A lysine on an exposed turn is the signature residue of glycine cleavage system H protein, where it normally carries the lipoyl cofactor. The target here is the H protein of an Actinomycetota bacterium, and the binder is a 121-residue nanobody. All structures and binding effects described are computed, not measured.

Target sequence: MIKYTETYEYIIVDGNVGTVGISGEASDKLGEIYLVELPEIGKSFAKGQEAAVIESVKSAADVYCPVGGNVIEINSALETKPELVSNSPLEDGWLFKIEIADTSELAELMDREEFKKHLNEES

Starting nanobody: QVQLQESGGGLVQPGGSLRLSCAASGRTSSIIATSWFRQAPGKEREFVAVASWRSGRTFYADSVQGRFTVSRDDAKNTVYLQMNSLKPEDTAVYYCAIIPSTGRGFSDQYWGQGTQVTVSS

The two are predicted to dock like this:
């Protein structure tokens, strides 16, 4: 199951584990990404809390945690290959994984079709 | 709202050094990063360097890595590009740009007017 936020994050959910990244539409807006600041493993975030930062040669973005959770894994490849966020946003370019604290918060997020509508309204 | 003025360009011999300045005026609070781009005649504008003031990290194009350094003087709202070991290939108009904080999640750059750098014997 995949869900999207109003700020262009995605979460791929398997049980109570969520894999967080930014959508392909978000990575297209950023351009050449040179820096990804990932959260510390073991740190907890509330829904909508700033968990990571992405900086590109022309833009910068905060990454908000899609739902509340505790960080259990980070994508350490991004320390040396931040371009994976652009080149493979849904595959190799994931940012971090959380253990979801309250799965009922997922119902507040958008599915793919709602997210596409959101993108059109934001333009 | 933000005005950028580059200076410090000029003519220099190969192997020489120049220090470019980028003075910012207007509303300069909450600048996330400063970048430098250059454009040689008949070529597209290309990335040179960026410094994040939020994280303290820098990133350089491969062609300038180890030769160029970005720094900042907060008191003067001025950013510098120190260019060492200059080569004829570095000849271009150099532009500074800033990435301001917008509070919306994405920030786009503002550009300066450019300063000419010519490396020739």

Numbering is sequential along each chain, not by an antibody scheme. At the start, the binder's CDR3 lies against that lysine, K58, and reaches with F106 into a largely nonpolar patch formed by target Y8, A26, K29, L30 and A61. CDR2 meets target Y34, L35, V53, E55 and V57. Every mutation is in the binder.

## Trial 1: positions 99 and 106

With I99->V and F106->Y in CDR3, the nanobody is a poorer predicted binder, and the starting design stays. Binder I99 originally rests against target K58 and S59, while F106 occupies the nonpolar patch. Valine shortens the first side chain and tyrosine adds a hydroxyl to the second. The variant cannot be placed reliably on the target, so neither change can be singled out.

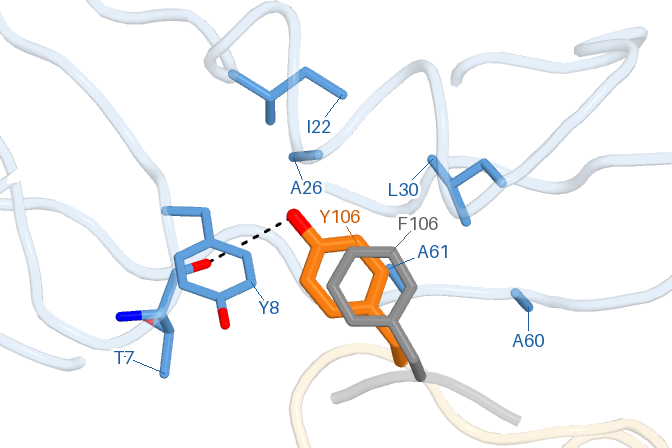
F106->Y near target Y8, A26, L30 and A61, with the old side chain gray, the new one orange and target residues blue. These views use one predicted model apiece and draw its polar contacts as dashes; the text goes by what most predictions agree on, which may be fewer bonds.

## Trial 2: positions 103 and 106

G103->N with F106->Y gives a better predicted binder, and both are kept. Binder N103 grazes target Y64, where glycine had no lasting contact. Y106 keeps the ring against target Y8, A26, L30 and A61, though not K29. Tyrosine is thus tolerated here, which suggests that I99->V was the earlier liability, unless N103 is compensating.

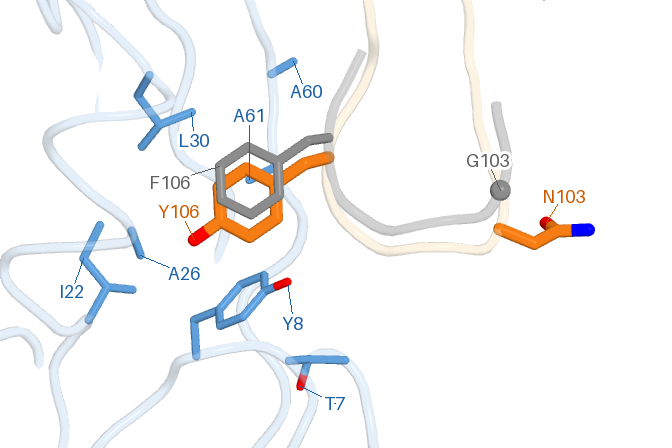
F106->Y and G103->N, with target Y8, A26, L30 and A61.

## Trial 3: position 59

F59->P, in CDR2, makes a better predicted binder and is carried forward. The binder's phenylalanine lay against target E32, Y34 and V57, whereas proline meets only Y34. The contacts do not explain the gain; proline's restricted backbone may help hold CDR2 in shape.

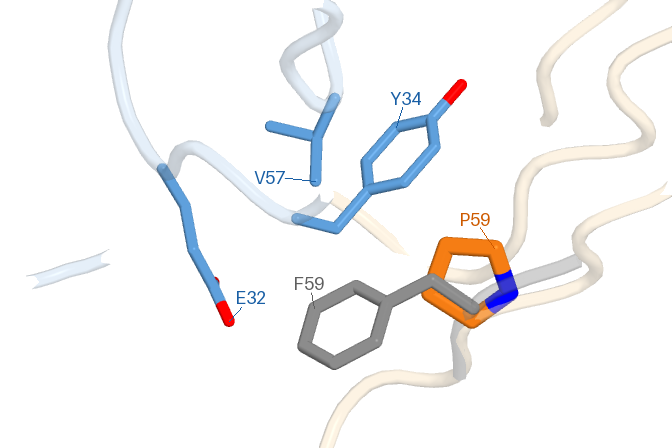
F59->P beside target E32, Y34 and V57.

## Trial 4: position 108

The CDR3 mutation D108->E yields a much poorer predicted binder and is dropped. The binder's aspartate had no consistent target contact, and the longer glutamate only brushes target K58. Meanwhile, binder R54 in CDR2 loses its salt bridge to target E55. Although the charge is unchanged, the extra length may shift how the nanobody sits.

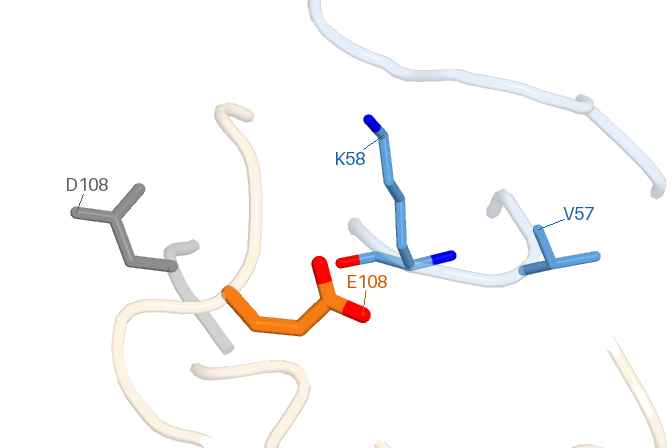
D108->E near target V57 and K58.

## Trial 5: positions 55 and 109

Combining S55->T in CDR2 with Q109->F in CDR3 produces a far poorer predicted binder, so neither is kept. In the best design so far, binder S55 hydrogen-bonds to target E55 and Q109 lies along target K58. The variant has no dependable pose. Threonine's methyl could crowd the hydrogen bond, or the rigid phenyl ring could fit badly beside the lysine.

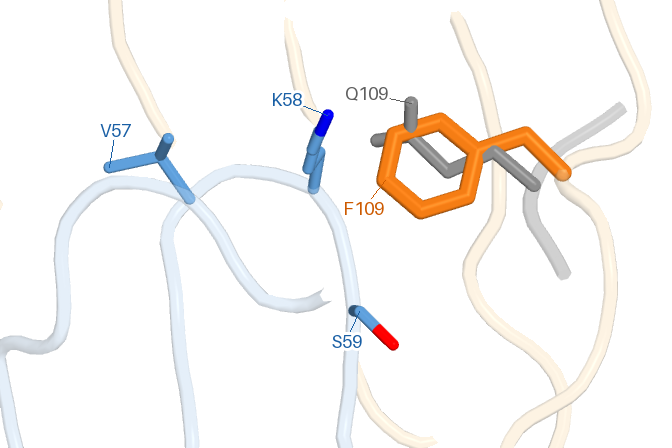
Q109->F near target V57, K58 and S59, with the variant laid onto the earlier design's pose.

## Trial 6: positions 55 and 107

S55->T paired with S107->D in CDR3 is a much poorer predicted binder, and the pair is discarded. Besides the bond from binder S55 to target E55, the parent has backbone hydrogen bonds from binder S107 to target S59 and A60. No reliable pose remains. S55->T is common to this trial and the previous one, making it suspect, but placing a charge against the target's turn could also be costly.

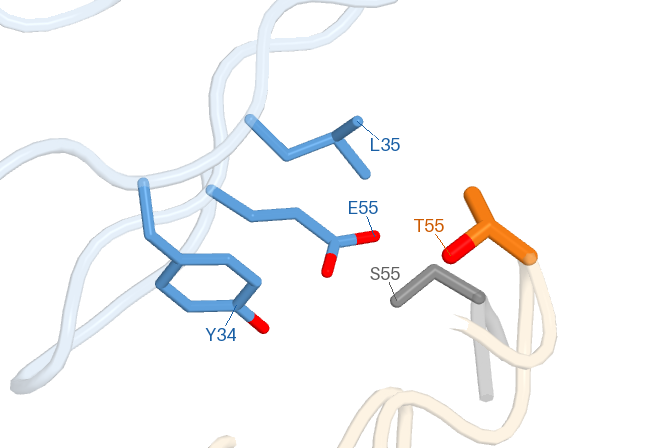
S55->T with target Y34, L35 and E55.

## Trial 7: positions 100 and 101

A better predicted binder results from P100->E and S101->L in CDR3, and both are adopted. Neither original residue held a steady contact. Binder L101 now lies across target A60, A61 and D62, and E100 skims A60, while binder S107 gives up its backbone bond to A60. Leucine covering the small alanines is a plausible source of the gain, although removing proline also frees the loop.

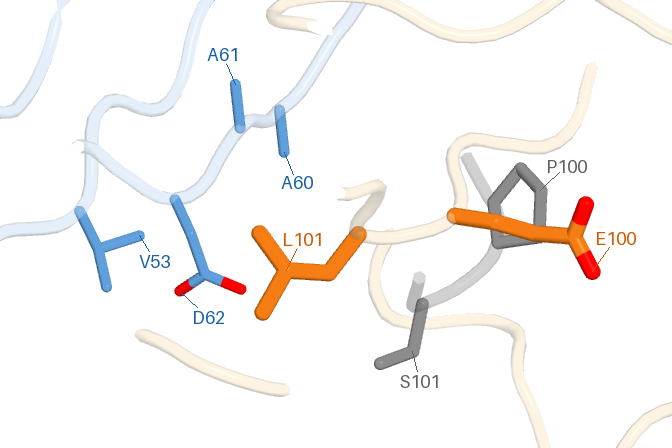
S101->L and P100->E beside target A60, A61 and D62.

## Trial 8: positions 35 and 107

With S35->M in CDR1 and S107->A, the design is a far poorer predicted binder, and both are rejected. Binder S35 was in light contact with target V57, and the backbone of S107 bonded to target S59. The variant's placement is uncertain. Methionine may be too large for the space beside V57, and alanine lacks a hydroxyl that might support CDR3.

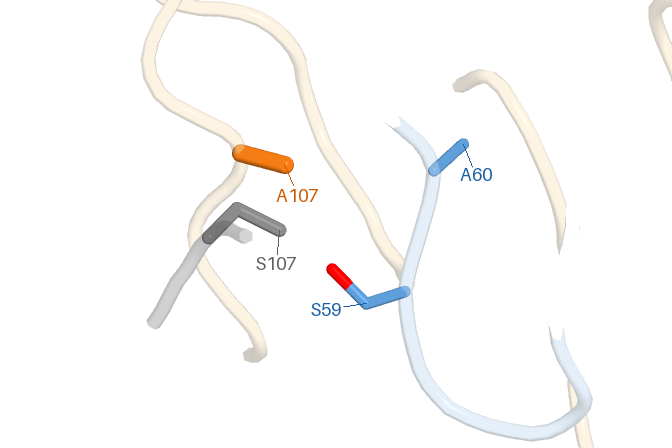
S107->A near target S59 and A60, with the variant laid onto the earlier design's pose.

## Trial 9: positions 104 and 106

R104->K with Y106->F is about as good a predicted binder as the best design so far, which stays. Binder R104 only grazed target Y8. The lysine lies against target Y8, I22 and A26, hydrogen-bonds to the backbone of T7 and D62, and forms a salt bridge with E9. Binder F106 adds target A26 to the tyrosine's contacts with Y8 and K29, and binder I32 gains target E55. These additions bring no net benefit, perhaps because burying a charge offsets them.

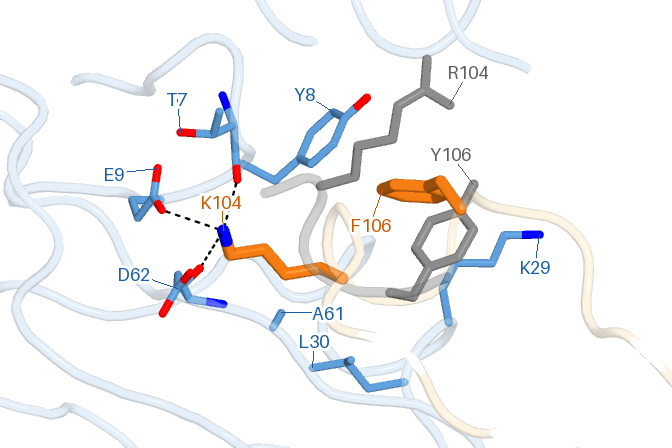
R104->K and Y106->F near target Y8, E9, K29 and D62, with the old binder laid onto the new pose.

## Trial 10: position 35

S35->G alone gives a much poorer predicted binder and is not retained. The binder's serine makes only slight contact with target V57, yet without it no pose is trustworthy. Together with the methionine variant, this suggests a need for a small side chain, perhaps for its hydroxyl or to steady the local fold.

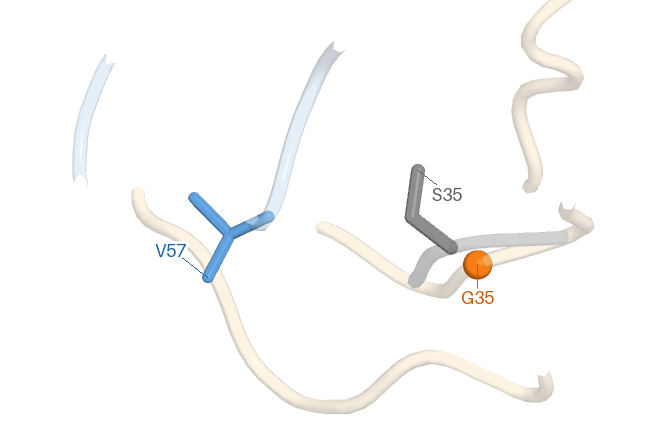
S35->G near target V57, with the variant laid onto the earlier design's pose.

## Trial 11: positions 54 and 100

The pair R54->S and E100->L is set aside as a far poorer predicted binder. Binder R54 forms salt bridges with target E37 and E55 and rests on V53, whereas E100 merely brushes target A60. The variant finds no convincing placement. Serine can neither reach nor neutralize those glutamates as arginine does, making it the likelier cause, though it is not tested alone.

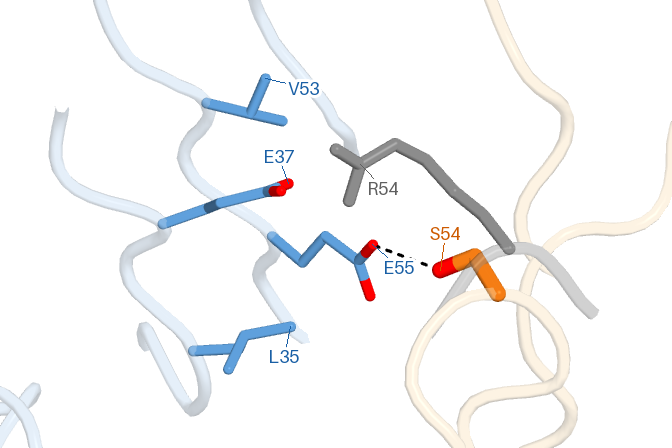
R54->S with target L35, E37, V53 and E55.

## Trial 12: positions 103 and 105

N103->V and G105->L make neither a better nor a poorer predicted binder, and are not carried forward. Binder V103 meets target Y64 as asparagine did. Glycine 105 lightly touched target L30, S59 and A61; leucine settles against Y8, A26, L30 and A61. Binder T102 also gains hydrogen bonds to the target's A60 backbone. The patch appears to accept bulk, but the contacts do not explain why nothing is gained.

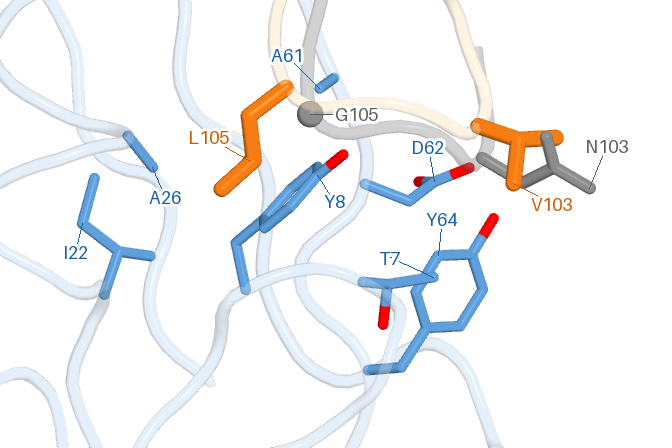
G105->L and N103->V with target Y8, A26, A61 and Y64.

## Trial 13: positions 105 and 109

G105->Y together with Q109->E is a better predicted binder and becomes the best design so far. In place of glycine's light contacts, binder Y105 lies against target Y8, I22, A26, L30, A61 and V63. It hydrogen-bonds to target E9 and, through its backbone, to S59. Binder E109 loses the glutamine's packing and hydrogen bond with target K58.

Binder T102 gains the same bonds to target A60 as in the leucine variant, so these alone are unlikely to explain the improvement. A ring that fills the patch and offers a hydroxyl to an acid may matter more, though Q109->E could contribute.

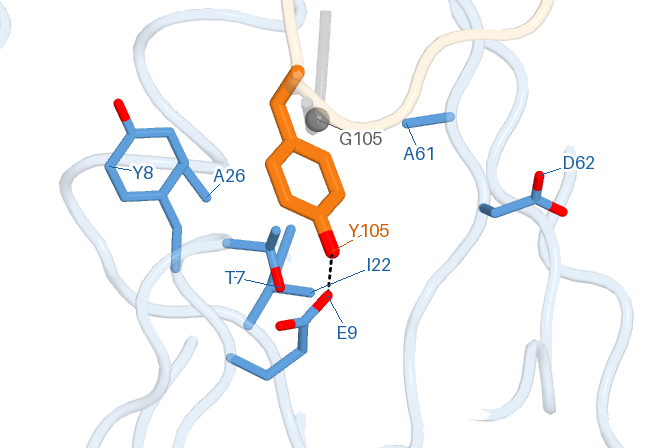
G105->Y among target Y8, E9, I22, A26 and A61.

## Trial 14: position 30

After S30->G in CDR1, the nanobody is an equally good predicted binder, and serine stays. Neither residue makes lasting contact with the target, consistent with a position outside the interface.

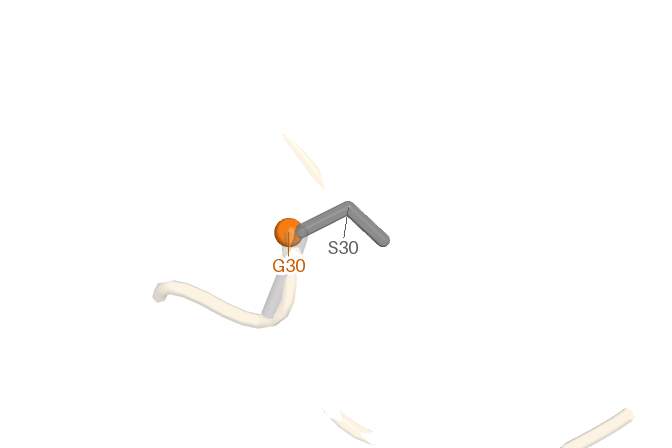
S30->G, with no target residue close enough to be drawn.

## Trial 15: position 102

T102->P in CDR3 gives a better predicted binder and is kept. The binder's threonine hydrogen-bonded to the backbone of target A60 and D62, while proline only skims D62 and Y64. Its neighbors rearrange: binder N103 leaves target Y64 to hydrogen-bond with S59 and the A60 backbone, and binder R104 meets target T7. Binder I32 loses target A60, and L101 loses target D62. Proline may stiffen the loop in a shape that lets N103 take over the hydrogen bonding.

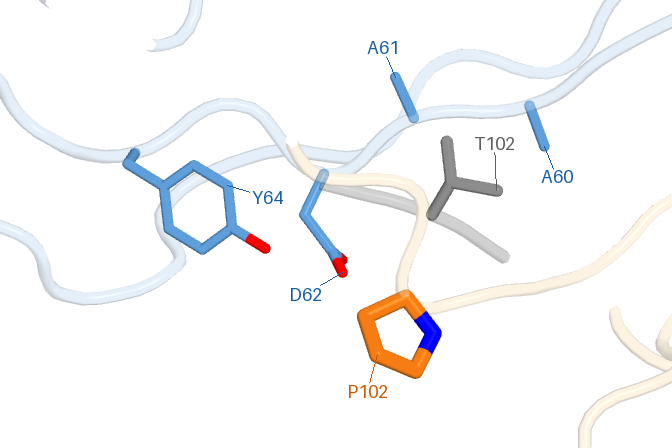
T102->P beside target A60, A61, D62 and Y64.

## The resulting design

The best design overall carries F59->P, P100->E, S101->L, T102->P, G103->N, G105->Y, F106->Y and Q109->E. It is a far better predicted binder than the start, with a confidently modelled interface.

Final nanobody: QVQLQESGGGLVQPGGSLRLSCAASGRTSSIIATSWFRQAPGKEREFVAVASWRSGRTPYADSVQGRFTVSRDDAKNTVYLQMNSLKPEDTAVYYCAIIELPNRYYSDEYWGQGTQVTVSS

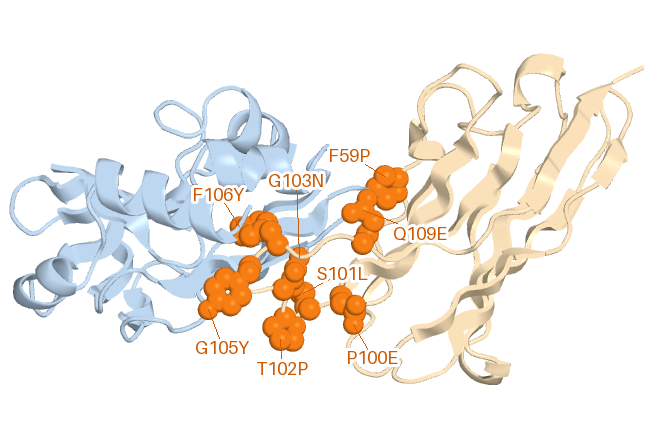
The final complex, with the target pale blue, the binder pale orange and side chains that differ from the start as orange spheres.

## What this target wants

The predictions favor a long, positive side chain at binder position 54, facing target E37 and E55, with serines at binder 52 and 55 bonding to E55. Target V57 is met by the binder's framework F37 and F47 and by the small, polar S35, which bonds to its backbone. Binder V50, R57 and P59 cover target Y34.

In CDR3, they favor aliphatic side chains at 99 and 101 over target K58 to A61, proline at 102, and a hydrogen-bonding N103. An aromatic ring at binder 106, tyrosine or phenylalanine, suits the patch around target Y8, A26 and L30. Tyrosine at 105 accompanies a gain, but in the final model it touches only target T7, so its deeper placement is uncertain.

The clearest changes to avoid are removing the side chain of binder S35 and lengthening D108, each strongly disfavored alone. Shortening R54 or I99, enlarging S35, replacing S55 or S107, and putting phenylalanine at 109 are also suspect, though tested only in pairs. Extra contacts do not by themselves make a better predicted binder.